# Fitting a nanobody to the strands of a sulfurtransferase

How can a binder cover exposed hydrocarbon when charged side chains lie all around it? That is the problem posed by this site on the TusA-related sulfurtransferase of Clostridium gasigenes, where β-strands mix leucine and isoleucine with acidic and basic residues. All structures here are modeled, and the effects on binding are estimates that no experiment has tested.

Target sequence: MILIDGRGLSCPQPVVLTKKGLVEDKKGIDILVDCNTAKQNIIRYCEGVGYKVTIESKDEDILLKIRK

Starting nanobody: QVQLVESGGGLVQAGGSLRLSCAASGLAFSDKATGWFRQAPGKEREFVAAIHRVGFTSYADSVKGRFTISRDNSKNTQYLQMNSLKPEDTAVYYCAAIDGGIWRRDDSSAYWGQGTQVTVSS

Predicted starting complex, target first:
């Protein structure tokens, strides 16, 4: 399991980190983001490659749990 | 200088419970992702549970419903409550903390404790 804090990053970086993390751990990763655009981009990528995404939100923070 | 010190390990019968503690000095848990990893003899260190910086929790599938991670920021201590223990839970359990970024089992940027032995007899 890889845990990624992707908050405060520019728009493409959270998706880049997600891709790299999933190469390293195929079973899944957790990634923390702080904007809706990053959330939606990660969901689109992950579902496109066969992962399920579970979302937890608290205030402006969003945790994406990415699993097969 | 940073120290993470685990305690609460020991020998327990299958079906029993243990509570691990990890107290930190030289860093504050409140602004970090913290958690527990374990390593059985001859196996790679594996993820057990984590609390993310903002309080979200994650668990390995093998321990969901049996283990509970918690954190007391006023005591700078995290806990792992382990219920319904099985022989396959036998391992050295390591406390870990990281200040953002990416967290892996052998990440040199993470802080690690020395480990506490948990042995579950059948």
């Amino acid at each position: 399991m890889i845990l990624i804090d992707g908050r405060g990053l520019s728009c493409p970086q959270p998706v880049v980190l997600t891709k790299k993390g999933l190469v390293e751990d195929k079973k899944g990763i957790d990634i923390l983001v702080d904007c809706n655009t990053a959330k939606q981009n990660i969901i689109r990528y992950c579902e496109g490659v066969g992962y399920k995404v579970t979302i937890e939100s608290k205030d402006e923070d969003i945790l994406l749990k990415i699993r097969k | 200088q940073v120290q993470l010190v685990e305690s609460g390990g020991g020998l327990v019968q299958a079906g029993g419970s243990l509570r691990l503690s990890c107290a930190a000095s030289g860093l504050a848990f409140s602004d970090k992702a913290t958690g527990w990893f374990r390593q059985a003899p001859g196996k790679e260190r594996e993820f057990v549970a984590a609390i993310h910086r903002v309080g979200f929790t994650s668990y390995a599938d093998s321990v969901k419903g049996r283990f509970t991670i918690s954190r007391d920021n006023s005591k700078n201590t995290q806990y792992l409550q382990m219920n319904s223990l099985k022989p396959e839970d036998t391992a050295v359990y390591y406390c870990a903390a990281i200040d953002g970024g990416i967290w892996r089992r052998d990440d040199s940027s993470a802080y690690w404790g020395q480990g506490t032995q948990v042995t579950v007899s059948s």

Numbering is sequential along each chain, without an antibody scheme. Each candidate alters the parent, the best nanobody so far, and its substitutions are kept only where stated.

## Arg104→Ile

Binder Arg104, in CDR3, rests against target Ile2 and forms a salt bridge with target Glu24. What does isoleucine here mean for engagement?

Result: Essentially no change is predicted, so the parent stays. Isoleucine only grazes Ile2, but binder Arg105 now pairs with Glu24, which may compensate.

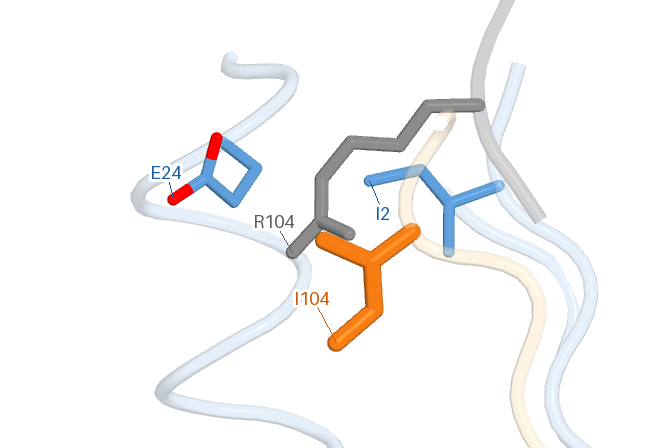
Arg104→Ile, with the old binder overlaid on the new pose, shows the old side chain in gray, the new in orange, and target Ile2 and Glu24 in blue. The close-ups each come from a single predicted structure, whose polar contacts are dashed; the text counts only contacts that most of the models share.

## Ala33→Phe/Gly101→Ile

Binder Ala33, in CDR1, makes no lasting contact, while Gly101, in CDR3, hydrogen-bonds backbone to backbone with target Asp5. Would this candidate bind any differently?

Result: Yes, far more strongly in the model, and it becomes the parent. Phe33 covers target Leu3, Ile4 and Asp5, while Ile101 keeps the backbone bond and leans on Asp5. The added packing probably outweighs binder His52 losing target Asp30 and Leu63, though this candidate cannot apportion the credit.

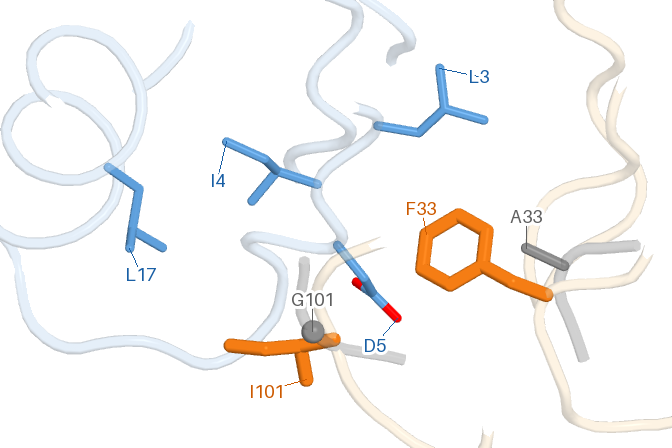
Ala33→Phe/Gly101→Ile appears with target Leu3, Ile4, Asp5 and Leu17.

## Ala50→Leu

Binder Ala50, in CDR2, just brushes target Leu3. Does leucine enhance binding?

Result: No, predicted binding is greatly diminished. No reliable complex emerges; perhaps the larger side chain has no room.

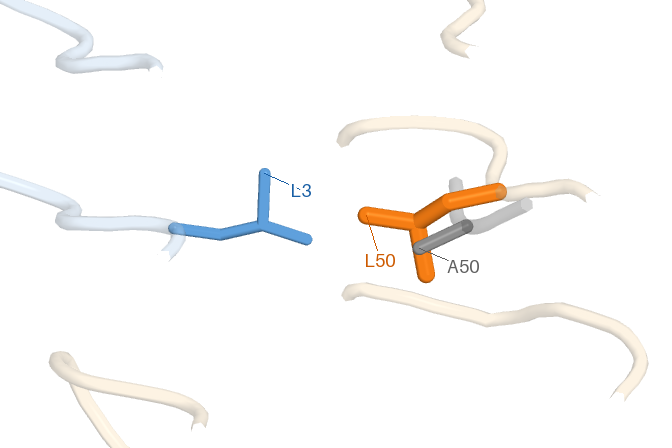
Ala50→Leu appears with target Leu3.

## Phe33→Ile

Binder Phe33 spans target Leu3, Ile4 and Asp5. Is isoleucine harmful or helpful to the complex?

Result: Harmful, by prediction. Isoleucine only skims Leu3 and Asp5, suggesting that hydrophobicity without the ring's reach is insufficient.

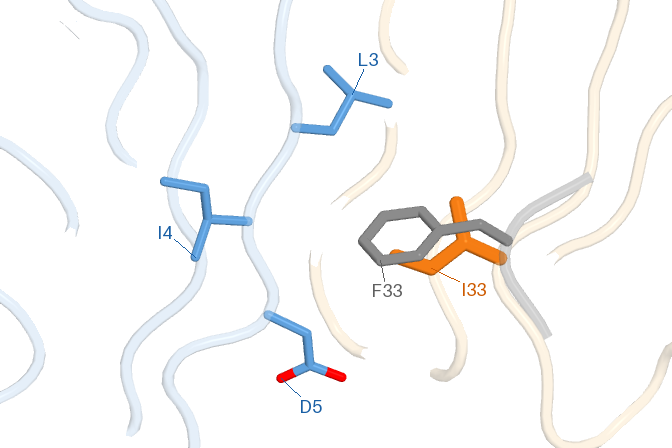
Phe33→Ile is shown beside target Leu3, Ile4 and Asp5.

## Arg53→Gln/Phe56→Tyr

In CDR2, Arg53 forms a salt bridge with target Asp5, close to target Arg7. Binder Phe56 lies across target Leu32, Glu56, Ser57, Lys58, Asp61 and Leu63. Are these substitutions tolerated without loss of affinity?

Result: No, much of the predicted affinity is lost. Gln53 still touches Asp5 but cannot pair charges. Tyr56 packs less widely, though it hydrogen-bonds to the target backbone at Lys58 and Asp61. Either change could be responsible.

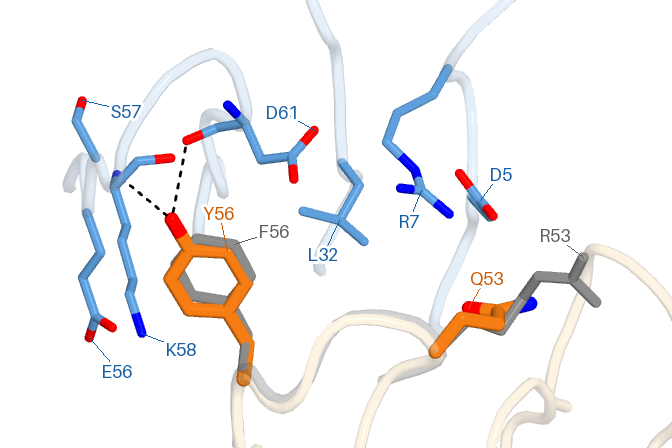
Arg53→Gln/Phe56→Tyr appears with target residues including Asp5, Arg7, Leu32, Lys58 and Asp61.

## Phe56→His

Binder Phe56 covers target Leu32, Leu63 and their polar neighbors. Might histidine bind more poorly?

Result: Yes, far poorer binding is expected. Histidine hydrogen-bonds to target Asp61 but loses target Glu56, Ser57 and Leu63. One polar bond apparently cannot replace broad nonpolar coverage.

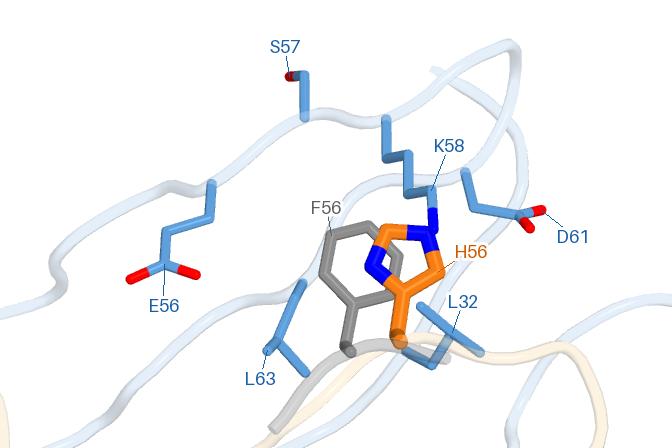
Phe56→His is shown among target Leu32, Glu56, Ser57, Lys58, Asp61 and Leu63.

## Val54→Ser

Binder Val54, in CDR2, sits against target Leu32 and Asp61. What consequence does serine have for engagement?

Result: Stronger engagement is predicted, and this becomes the parent. Serine only lightly touches target Arg7, Leu32 and Asp61, so the contacts do not explain the gain. A small polar group may suit these charged surroundings better.

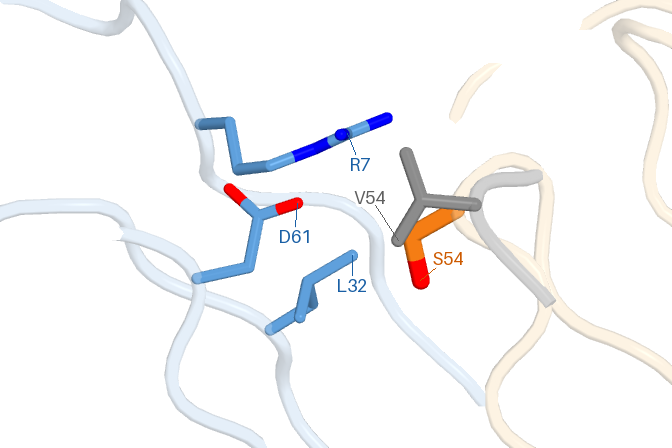
Val54→Ser appears with target Arg7, Leu32 and Asp61.

## Phe33→Pro/Ser58→Asn

Binder Phe33 covers target Leu3 through Asp5, while Ser58, in CDR2, touches Leu3 and hydrogen-bonds to target Asp30. Would this pair change binding?

Result: Yes, computed binding is far weaker, with no dependable pose. Proline removes the aromatic ring and constrains the backbone, while asparagine needs more space than serine; either might disrupt the fit.

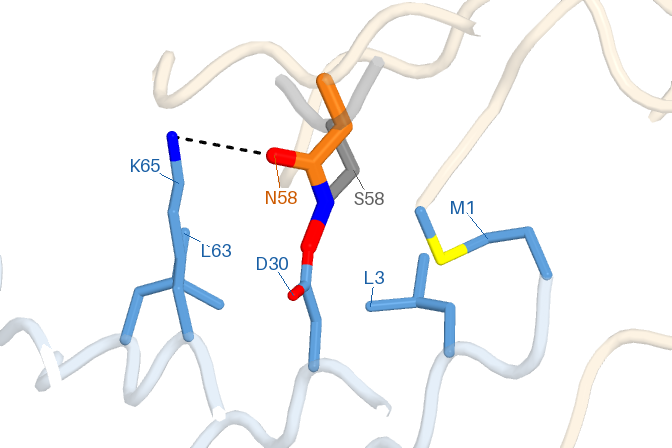
Ser58→Asn is shown with target Met1, Leu3, Asp30, Leu63 and Lys65.

## Phe33→Asn

The binder's Phe33 ring lies along target Leu3, Ile4 and Asp5. Is binding enhanced by asparagine?

Result: No, it is sharply diminished in the prediction, and the binder's placement is uncertain. A short polar amide is probably a poor cover for this largely nonpolar stretch.

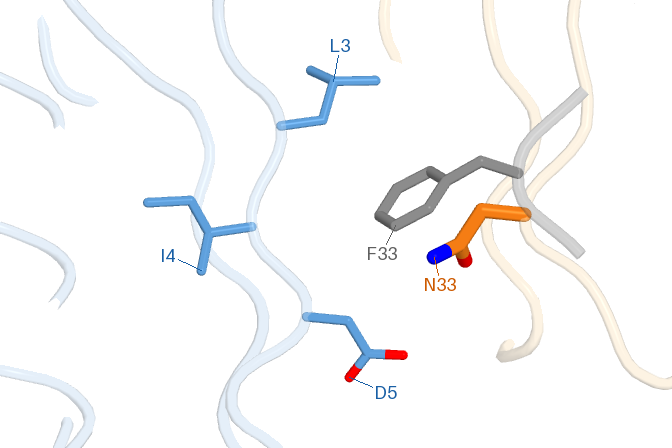
Phe33→Asn appears with target Leu3, Ile4 and Asp5.

## Ser58→Gly

Binder Ser58 meets target Leu3 and hydrogen-bonds to target Asp30. Does removing its side chain help or harm?

Result: It is predicted to do considerable harm. Glycine holds neither contact, and binder Phe47 also loses Leu3. Despite its size, serine seems to anchor this region.

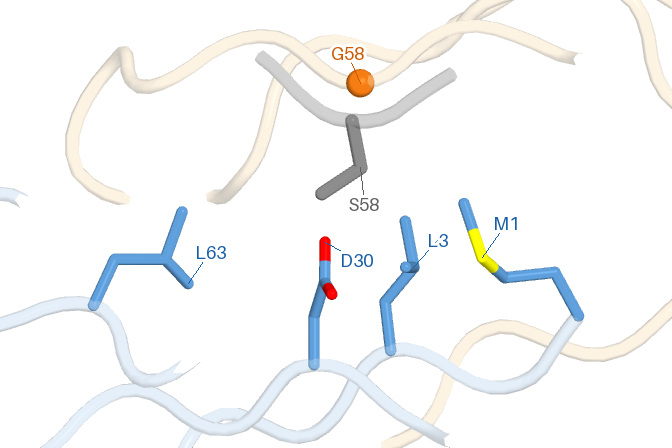
Ser58→Gly is shown with target Met1, Leu3, Asp30 and Leu63.

## Ala50→Val/Trp103→Val

Binder Ala50 grazes target Leu3, while Trp103, in CDR3, rests on that leucine and shares a backbone hydrogen bond with it. Are two valines tolerated?

Result: No, predicted affinity falls steeply, leaving no trustworthy structure. Crowding at position 50 would fit the earlier leucine result, but neither valine is tested alone.

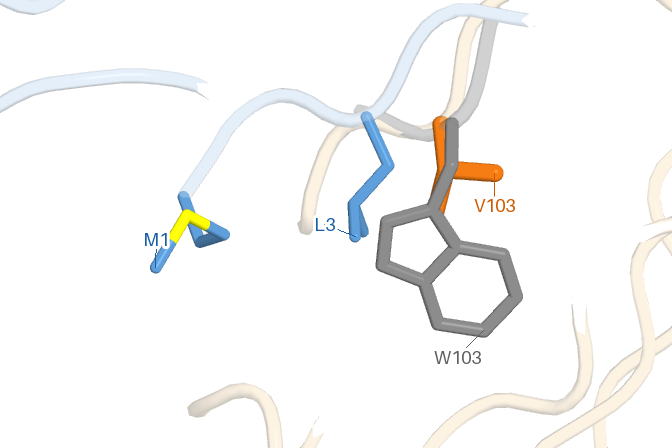
Trp103→Val appears with target Met1 and Leu3.

## Phe56→Tyr/Ser58→Gly

Binder Phe56 covers the patch around target Leu32 and Leu63, and binder Ser58 bonds to target Asp30. Should this candidate bind more poorly?

Result: Yes, much poorer binding is expected, and the model settles on no clear arrangement. Ser58→Gly is already costly alone, so tyrosine's share remains unknown.

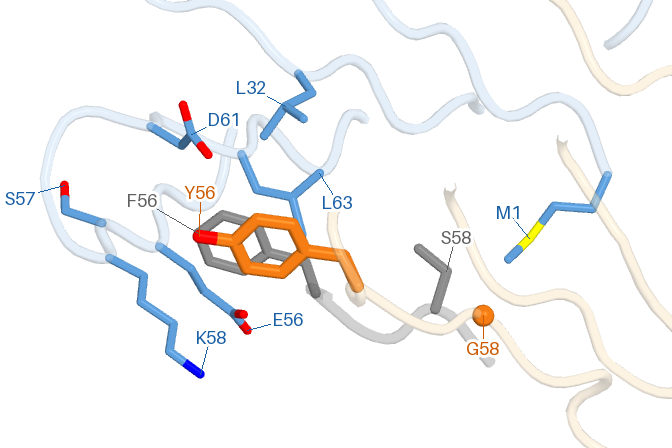
Phe56→Tyr/Ser58→Gly appears with target residues including Met1, Leu32, Asp61 and Leu63.

## Arg53→Asn

Binder Arg53 pairs with target Asp5 but lies near the like charge of target Arg7. How does asparagine affect engagement?

Result: Far weaker engagement is predicted. Asparagine hydrogen-bonds to Arg7 but gives up Asp5, and binder His52 and Ser58 lose target Leu3. The salt bridge is probably worth more than relief from repulsion.

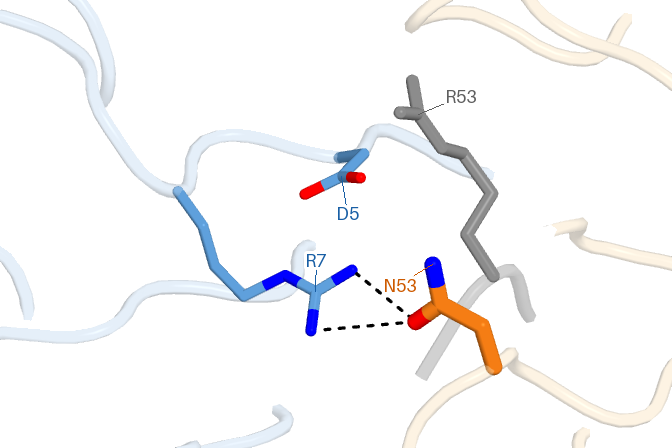
Arg53→Asn is shown beside target Asp5 and Arg7.

## Phe33→Tyr/Ser58→Gly

Binder Phe33 and Ser58 both touch target Leu3, and the serine also bonds to target Asp30. Would binding differ with this pair?

Result: Yes, it is far weaker in the model, with no credible pose. Losing serine could account for that, so tyrosine cannot be judged separately.

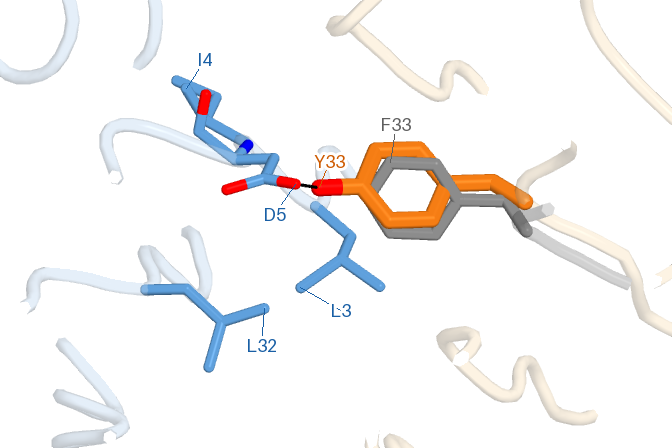
Phe33→Tyr appears with target Leu3, Ile4, Asp5 and Leu32.

## Phe33→Arg/Tyr59→Leu

Binder Phe33 spans target Leu3 through Asp5, while Tyr59, in CDR2, scarcely reaches target Met1 and Arg67. Does this candidate enhance binding?

Result: No, computed binding is greatly diminished. Arg33 retains only Leu3 and makes no salt bridge with Asp5, while Leu59 stays peripheral. The lost ring is the likelier cause, although the effects are not separated.

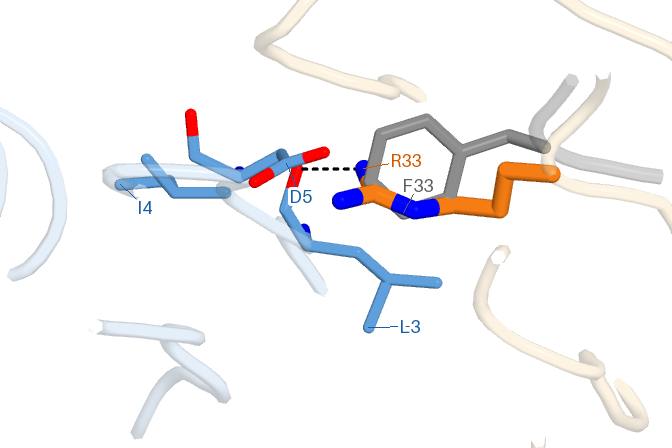
Phe33→Arg is shown with target Leu3, Ile4 and Asp5.

## Arg104→Asp

Binder Arg104 forms a salt bridge with target Glu24. Is reversing its charge helpful or harmful?

Result: Harmful, the model predicts. Aspartate contacts target Ile2 but puts a negative charge near Glu24. Since uncharged isoleucine is tolerated in an earlier parent, repulsion explains this better than the missing arginine does.

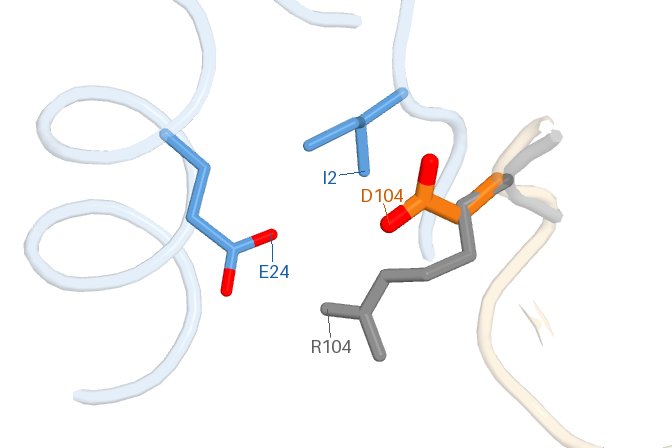
Arg104→Asp appears with target Ile2 and Glu24.

## His52→Phe

In the parent, His52 of CDR2 rests only on target Leu3. Is phenylalanine tolerated without loss of affinity?

Result: Yes, predicted affinity even improves, making this the parent. Phe52 reaches target Leu3, Asp5, Leu32 and Leu63. Histidine has already lost its bond to target Asp30, so a nonpolar ring probably gains coverage of the leucines at little cost.

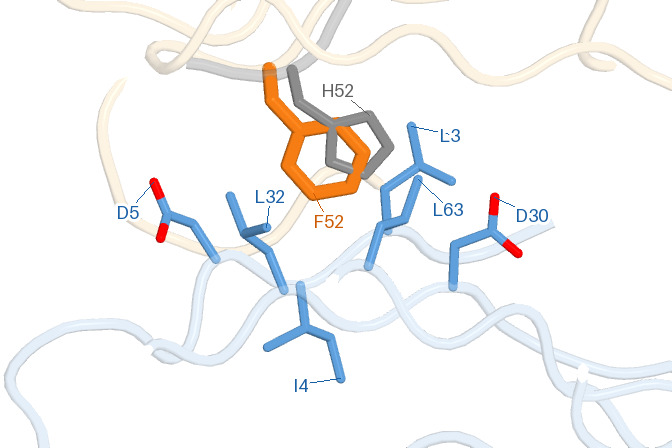
His52→Phe is shown among target Leu3, Ile4, Asp5, Asp30, Leu32 and Leu63.

## Trp103→Leu

Binder Trp103 holds target Leu3 through both packing and a backbone hydrogen bond. Might leucine bind more poorly?

Result: No, it is expected to bind better, and the substitution is kept. Leu103 retains only the backbone bond, but binder Phe52 gains target Ile4, and binder Arg53 adds packing and a backbone hydrogen bond with target Asp5. Less bulk may let these residues settle closer.

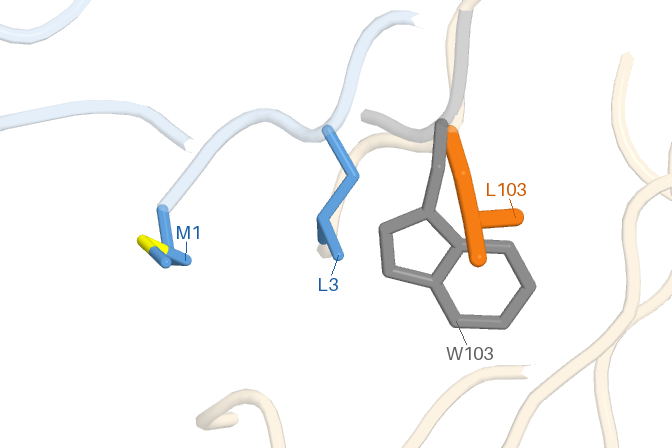
Trp103→Leu appears with target Met1 and Leu3.

## What this target wants from a binder

The best design overall carries Ala33→Phe/His52→Phe/Val54→Ser/Gly101→Ile/Trp103→Leu. Its interface is confidently modeled, and it is predicted to bind far better than the starting nanobody.

Final sequence: QVQLVESGGGLVQAGGSLRLSCAASGLAFSDKFTGWFRQAPGKEREFVAAIFRSGFTSYADSVKGRFTISRDNSKNTQYLQMNSLKPEDTAVYYCAAIDGIILRRDDSSAYWGQGTQVTVSS

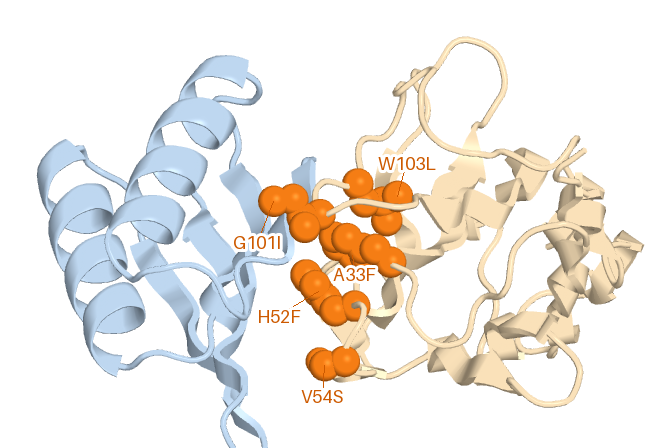
The final complex shows the target in pale blue and the binder in pale orange, with substituted side chains as orange spheres.

The predictions favor phenylalanine at binder positions 33, 52 and 56, together covering target Leu3, Leu32 and Leu63, with framework Phe47 against target Met1 and Leu3. In CDR3, Ile101 and Leu103 hold the target strand through backbone hydrogen bonds, and position 103 needs no large ring.

Around this core, they favor matched polar groups: binder Arg53 with target Asp5, binder Ser58 with target Asp30, and binder Ser54, which finally hydrogen-bonds to target Asp61. Salt bridges from CDR3 and the framework complete the interface, though binder Arg104 appears replaceable by a neutral residue.

On the binder, they disfavor bulk at 50, smaller or polar replacements for Phe33, histidine at 56, loss of Arg53 or Ser58, and a negative charge at 104.